Target, a YopX domain-containing protein from a Phycisphaerae bacterium: MARKDDQRIRQDRVETDPRFPSGPWKGFWLQRLYRGRQWMRGLWLRFVDGQVEGGGSDCVGPFTFKGRYDLKTGQCLMTKQYLGGHLVQYDGVNQDDGLWLWGVWSIREQDSGGFHLWPHGVEDPTLKKKHAEVEAPREEAVGVASTAGADV

Starting binder, a 66-residue minibinder: MSEKDKRKMKLLEKEMKFILDLMEEMLEEFEKNGKFSKQDFKDFSELFDIFFVLYKRYQKLKKKEQ

The two are predicted to dock like this:
């Protein structure tokens, strides 16, 4: 027989704080043995009553997230469980202006690296400037051969 | 400076150090092998961009400490 208050707190209410929107998210991690950003696919997170869960996949395989978040500090601590595989501890914090959850991951006490997550539809917060409407000197070795339109 | 700010600074320091270590390893390989491919430049540039975003955040928190 259900207790009188337990059904009220059974996480039926999704978090409303804009720092922790539930739904699809995007992100990547950095690891010493993997060059470049290692993107997560199908990433989703759900924030309810101080608890977070989620899932997705990446180059290692499919995984789940389970953990807790704290509205007072912005802390978010998650354990990533690769299906049939190992655990990764994610220790992160929300960016104060809202839509960036980032931090450090670790496996036991040996390996560690960085991670960056944000809600789907939000511009990647790790990029310096993406609204370069005029000029953006990026590549140094820009060898412009020829654009002679007489060919192809 | 709040406790969340102190925690954020510690995370920034950890990730910034990790990224710097990656960048140093790439430069050491370059010095050893004499080769730095187009992909290496791209990877290094992405690490630098992430580092710089974190560094600007760190500097803002550092100023609040003062």

The site is a set of target strands and their adjoining loops. The binder's first helix runs from target Thr73 across Val93, Trp102 and His116 to Leu30 and Arg32, while its second helix meets target Phe28, Arg35, Trp100 and Thr126. All structures and outcomes here are computed, with designs scored at the predicted interface rather than measured.

The first design is K4T+D21N. Binder Lys4 rests on target Thr73 and forms a salt bridge with Asp96, while binder Asp21 only grazes target Arg32. The design ranks level with the starting sequence, which remains the parent sequence. Threonine keeps the Thr73 contact and asparagine finds no steady partner, so the lost salt bridge appears dispensable.

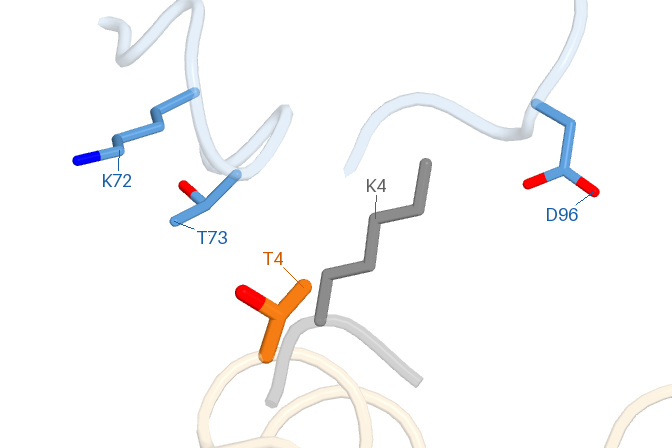
K4T beside target Lys72, Thr73 and Asp96, with the old side chain in gray, the new one in orange and target residues in blue. Dashes in these pictures mark polar contacts in a single prediction; only those that persist from model to model count as bonds in the text.

R7V+L11D changes binder Arg7, which lies against target Gln75, and binder Leu11, which nestles among target Asp91, Gly92, Val93 and Trp102. The result is far inferior by the score and is dropped. No reliable binding pose emerges. A carboxylate in a largely nonpolar pocket, next to another aspartate, is a likely cause, though Val7 may contribute.

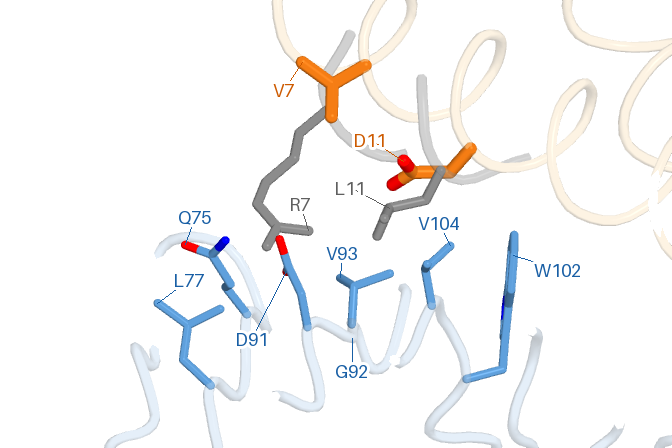
L11D and R7V with target Gln75, Asp91, Val93 and Trp102.

In K4N+L12S, binder Lys4 is replaced along with Leu12, which leans on target Trp102. This design comes out far behind in the prediction. Asn4 hydrogen-bonds to the backbone of target Thr73, but Ser12 hardly reaches Trp102. The binder shifts, and its Ile19 leaves target Leu30. A polar hydroxyl may be a poor neighbor for the tryptophan ring.

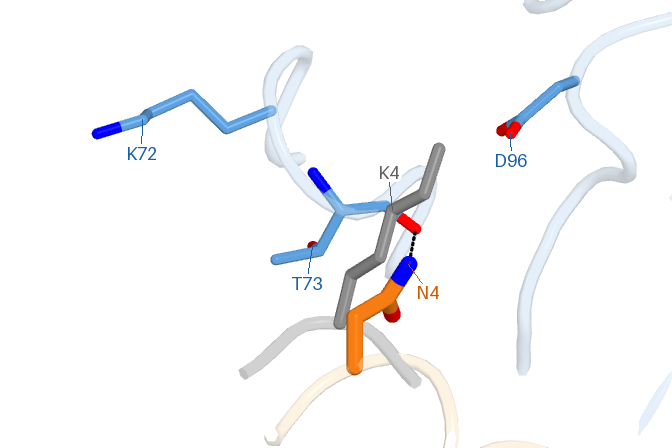
K4N near target Lys72, Thr73 and Asp96.

I50V+R57K makes conservative changes in the second helix, where Ile50 contacts target Phe28 and Leu30 and Arg57 hydrogen-bonds to target Gln95. The pair is predicted to be tolerated, with no clear gain, and the parent sequence stays. Val50 now meets target His116 and Thr126, and Lys57 lies on Trp100 and Trp102. These new contacts plausibly offset the old ones.

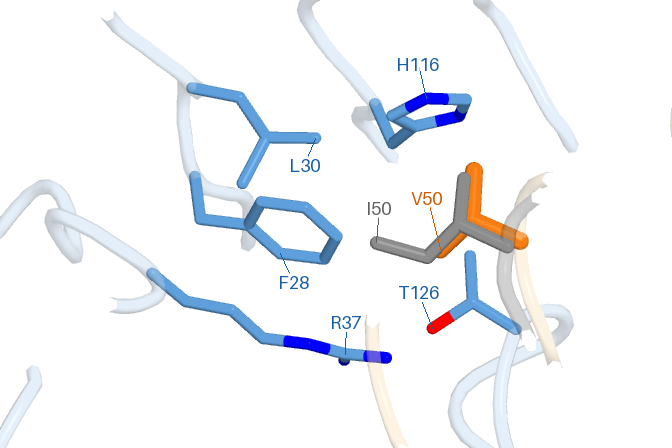
I50V among target Phe28, Leu30, His116 and Thr126.

Next comes K8R+L47M+L54A. Binder Lys8 touches target Val93 and pairs with Asp96, binder Leu47 sits on target Leu30, and binder Leu54 covers target Trp100 and His116. The design ranks far worse, and the prediction cannot place it with confidence. Alanine removes the most nonpolar surface, making position 54 a suspect, but the changes cannot be separated.

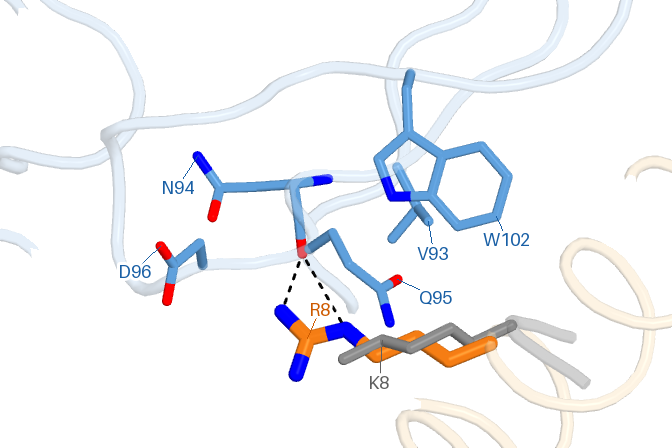
K8R with target Val93, Gln95, Asp96 and Trp102.

E15V+L54T alters both helices around target His116. Binder Glu15 hydrogen-bonds to that histidine and lies against target Gly114, while Leu54 also rests on it. The changes are predicted to be very damaging, leaving no dependable pose. Valine cannot make the side-chain hydrogen bond, and threonine is shorter and more polar than leucine. Both also favor helices less than the residues they replace.

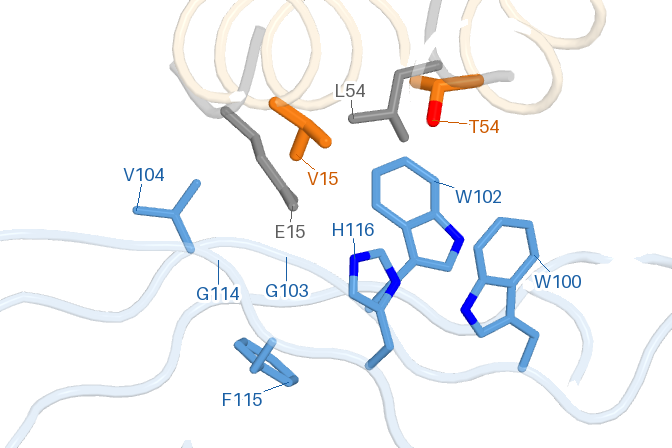
E15V and L54T around target Trp100, Gly114 and His116.

With D40F+L54E, the changes fall on binder Asp40, the salt-bridge partner of target Arg35, and again on Leu54. This combination ranks worse than the parent sequence. Phe40 has no lasting target contact, Glu54 only brushes Trp100 and His116, and binder Glu15 loses its packing on Gly114 and His116. The aromatic patch probably suits a hydrocarbon side chain better than a charged one.

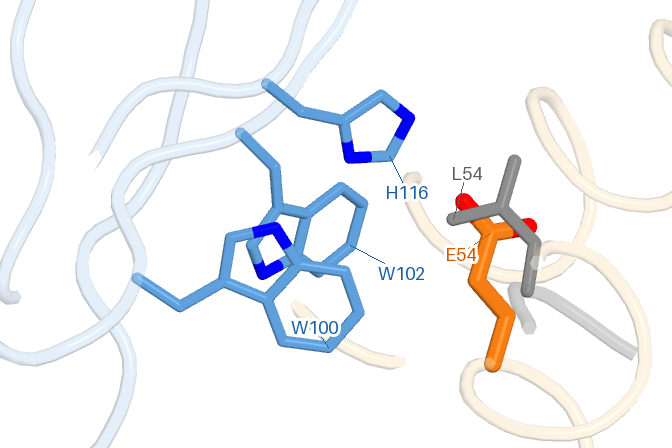
L54E facing target Trp100, Trp102 and His116.

L12A+D49S shortens binder Leu12, on target Trp102, and binder Asp49, against target Lys128. The design comes out ahead in the prediction and becomes the parent sequence. Ala12 still touches Trp102, Ser49 hydrogen-bonds to the backbone of target Thr126, and binder Glu46 gains a salt bridge with target Arg37. Set beside the serine design, this suggests that position 12 can be small if it stays nonpolar, although the accompanying changes differ.

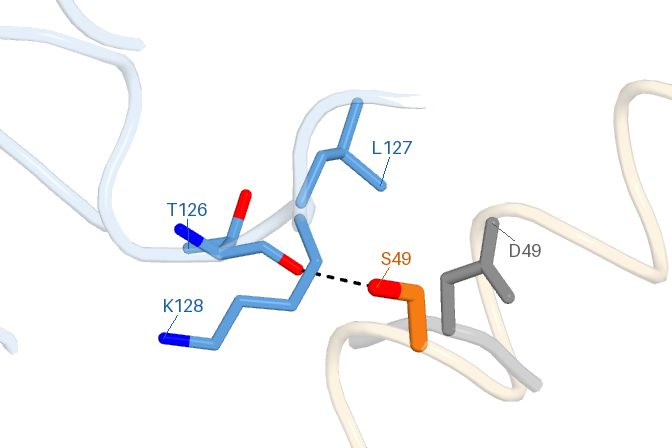
D49S beside target Thr126, Leu127 and Lys128.

L22Q+E29L is built on that background, where binder Leu22 rests on target Arg32 and binder Glu29 pairs with target Arg35. It is inferior by the score and is set aside. Gln22 makes only glancing contact with target Gln31, Arg32 and Tyr34, and Leu29 has no steady partner. The loss of nonpolar packing along this loop, of the charge pair, or of both could account for the result.

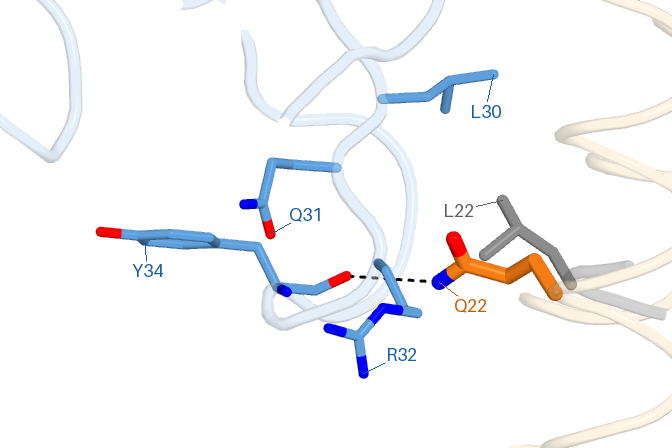
L22Q near target Leu30, Gln31, Arg32 and Tyr34.

I19L+D43E swaps binder Ile19, which contacts target Leu30, and binder Asp43, which skims target Arg35 and Gly36. The prediction puts it behind the parent sequence. Glu43 reaches Arg35 to form a salt bridge, but Leu19 scarcely meets Leu30, and binder Ser49 and Val53 lose target Thr126. An exposed ion pair apparently does not repay the looser fit.

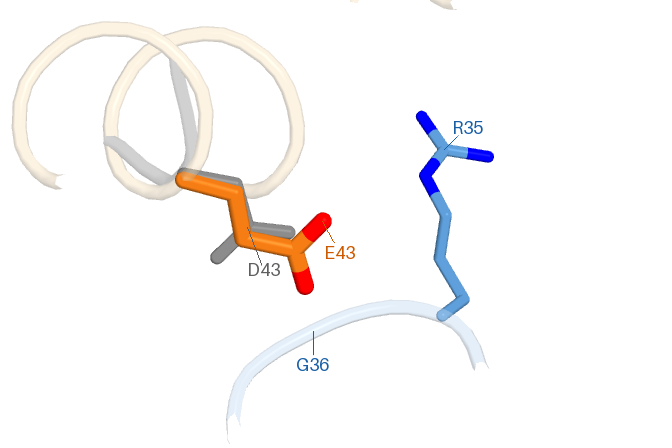
D43E with target Arg35 and Gly36, the old binder overlaid on the new pose.

The next design is R7F+E25Q+L54V. In the parent sequence, binder Arg7 pairs with target Asp91, binder Glu25 pairs with target Arg32, and binder Leu54 spans target Trp100, Trp102 and His116. These changes are predicted to weaken binding greatly. Phe7 settles on target Gln75 and Leu77, but both salt bridges disappear, and Val54 retains only Trp102. Being nonpolar may not be enough at position 54 without leucine's reach.

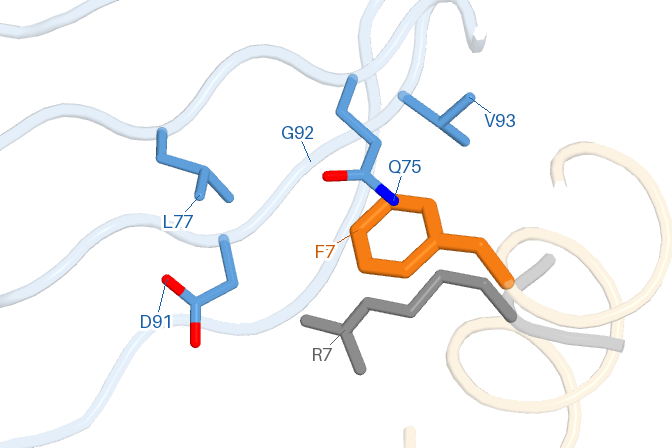
R7F beside target Gln75, Leu77, Asp91 and Val93.

K4T+R7Y+K8A removes three positive charges from the first helix. Lys4 touches target Thr73, Arg7 pairs with target Asp91, and Lys8 contacts target Val93 and Asp96. The design is superior by the score and takes over as the parent sequence. Thr4 hydrogen-bonds to the backbone of Thr73, and Ala8 tucks against target Trp102. Tyr7 lies on target Gln75 and Val93 and hydrogen-bonds to the Gly92 backbone, something phenylalanine's side chain cannot do. Close packing with neutral hydrogen bonds seems to suit this end of the site, though no single change can be credited.

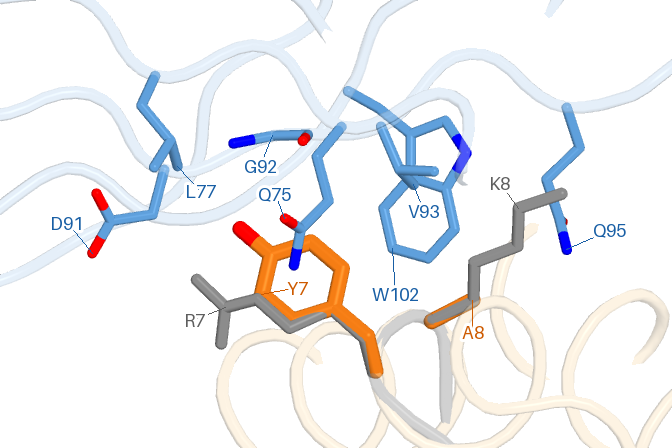
R7Y and K8A with target Gln75, Gly92, Val93 and Trp102, the old binder overlaid on the new pose.

D43N+F52M changes binder Asp43, at the fringe of target Arg35, and binder Phe52, which now has no steady target contact. The pair is predicted to be advantageous and is carried forward. Asn43 lies against target Tyr34 and Arg35, while Met52 stays off the interface. Farther away, binder Tyr7 trades its Gly92 hydrogen bond for bonds to target Gln75 and Asp91. A neutral amide may fit beside Tyr34 better than an acid, but an indirect effect of Met52 is also possible.

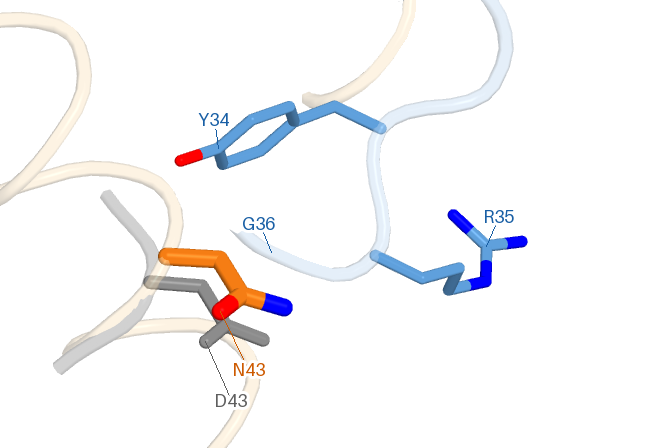
D43N alongside target Tyr34, Arg35 and Gly36.

L11A+E15N+E46V involves binder Leu11, in the pocket by target Val93 and Trp102, and binder Glu15, on target His116. It also replaces binder Glu46, which hydrogen-bonds to target Tyr34 and pairs with Arg37. The design ranks far worse and yields no trustworthy pose. Shortening all three side chains probably removes too many anchors at once.

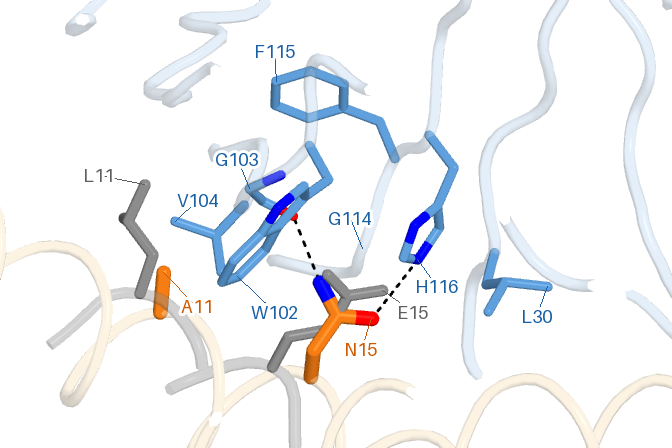
E15N and L11A with target Trp102, Val104, Gly114 and His116.

In Y7R+L47Q+L61Q, the outgoing binder residues are Tyr7, bonded to target Gln75 and Asp91; Leu47, resting on target Tyr34; and Leu61, just within reach of target Gln95. The parent sequence comes out ahead and is retained. Arg7 keeps Gln75 but loses Asp91 and Val93, while Gln61 remains marginal. Gln47 leaves Tyr34, as do binder Leu22 and Asn43, so weaker packing around that ring may share the blame.

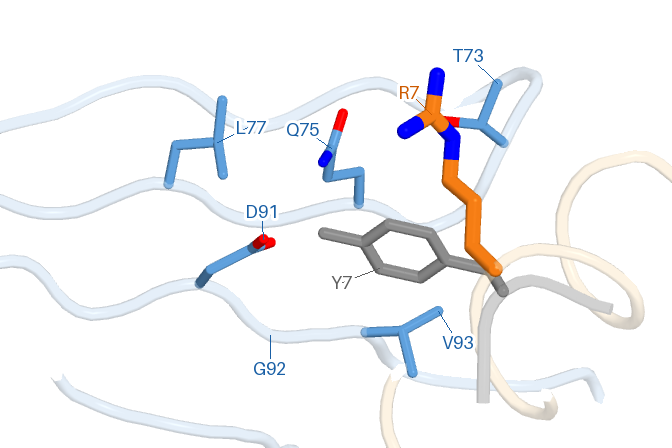
Y7R near target Gln75, Asp91 and Val93.

T4R+N43D puts charges in place of binder Thr4, which hydrogen-bonds to the backbone of target Lys72 and Thr73, and binder Asn43, which lies on target Tyr34 and Arg35. It is predicted to weaken binding and is not kept. Arg4 pairs with target Asp96 but loses the backbone bonds and approaches the like-charged target Arg19. Asp43 pairs with Arg35, while binder residues 22, 43 and 46 lose their contacts with Tyr34. Again, new salt bridges seem not to compensate for lost close contacts.

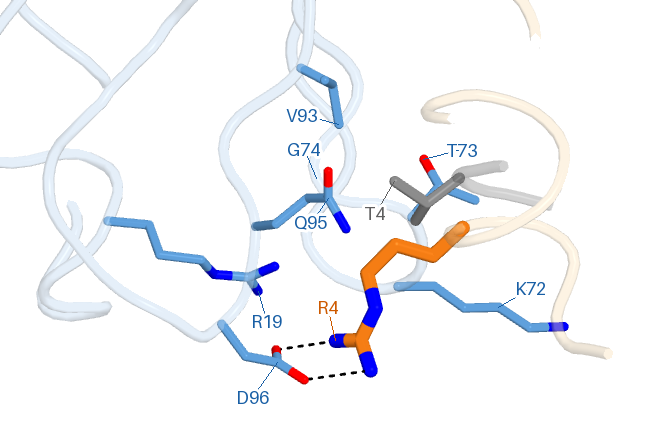
T4R among target Arg19, Lys72, Thr73 and Asp96.

I50L+L54K changes binder Ile50, on target Phe28, Leu30 and Arg37, and binder Leu54, on target Trp100, Trp102 and His116. By the score it is far inferior. Leu50 moves to target His116 and Thr126, and Lys54 keeps the tryptophans but loses the histidine. Valine at position 50 moves similarly in a design that is tolerated, so the charged lysine is the likelier cause.

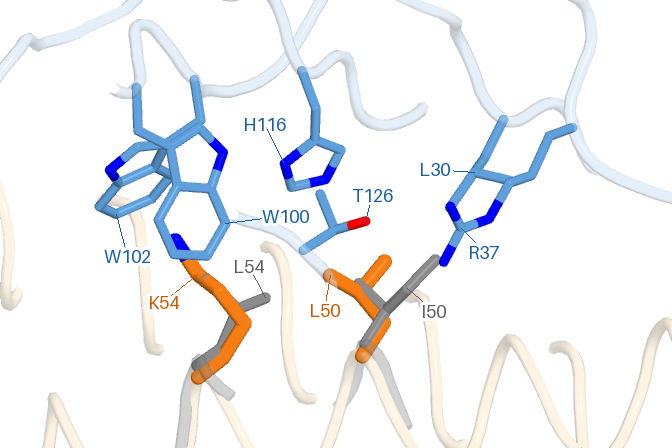
I50L and L54K with target Leu30, Trp100, Trp102 and His116, the old binder overlaid on the new pose.

The best design overall carries K4T+R7Y+K8A+L12A+D43N+D49S+F52M. It ranks far better than the start, and its interface is predicted with confidence.

Final sequence: MSETDKYAMKLAEKEMKFILDLMEEMLEEFEKNGKFSKQDFKNFSELFSIFMVLYKRYQKLKKKEQ

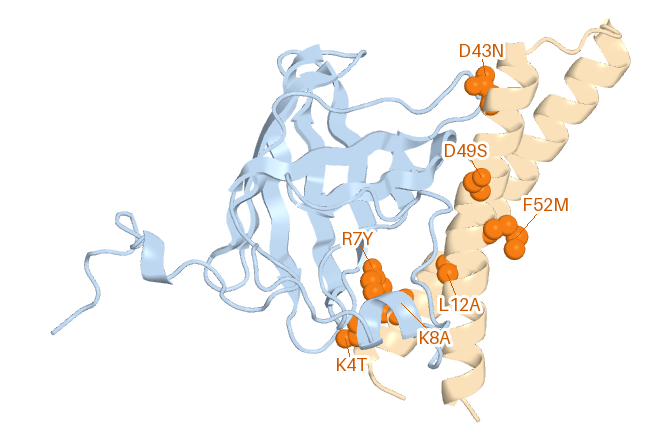
The whole final complex, with the target in pale blue, the binder in pale orange and side chains that differ from the start as orange spheres.

For this target, the predictions favor a nonpolar center made of binder Leu11, by target Val93 and Trp102, and binder Leu54, over target Trp100, Trp102 and His116, with binder Glu15 hydrogen-bonded to that histidine. Every design replacing one of these ranks worse, though always with other changes present. Binder Phe18, Ile19 and Ile50 cover target Leu30; Phe18 is untested, and valine appears acceptable at position 50.

On the first helix, the favored set is threonine at 4 for the target's Lys72 and Thr73 backbone, tyrosine at 7 for packing and hydrogen bonds around Gln75 and Asp91, and alanines at 8 and 12 against Trp102. Around target Tyr34, the predictions prefer binder leucines at 22 and 47, a neutral asparagine at 43, and a glutamate at 46 that also reaches target Arg37. They argue against charged or shorter side chains at 11 and 54, serine at 12, and giving up snug packing to gain a salt bridge at the rim.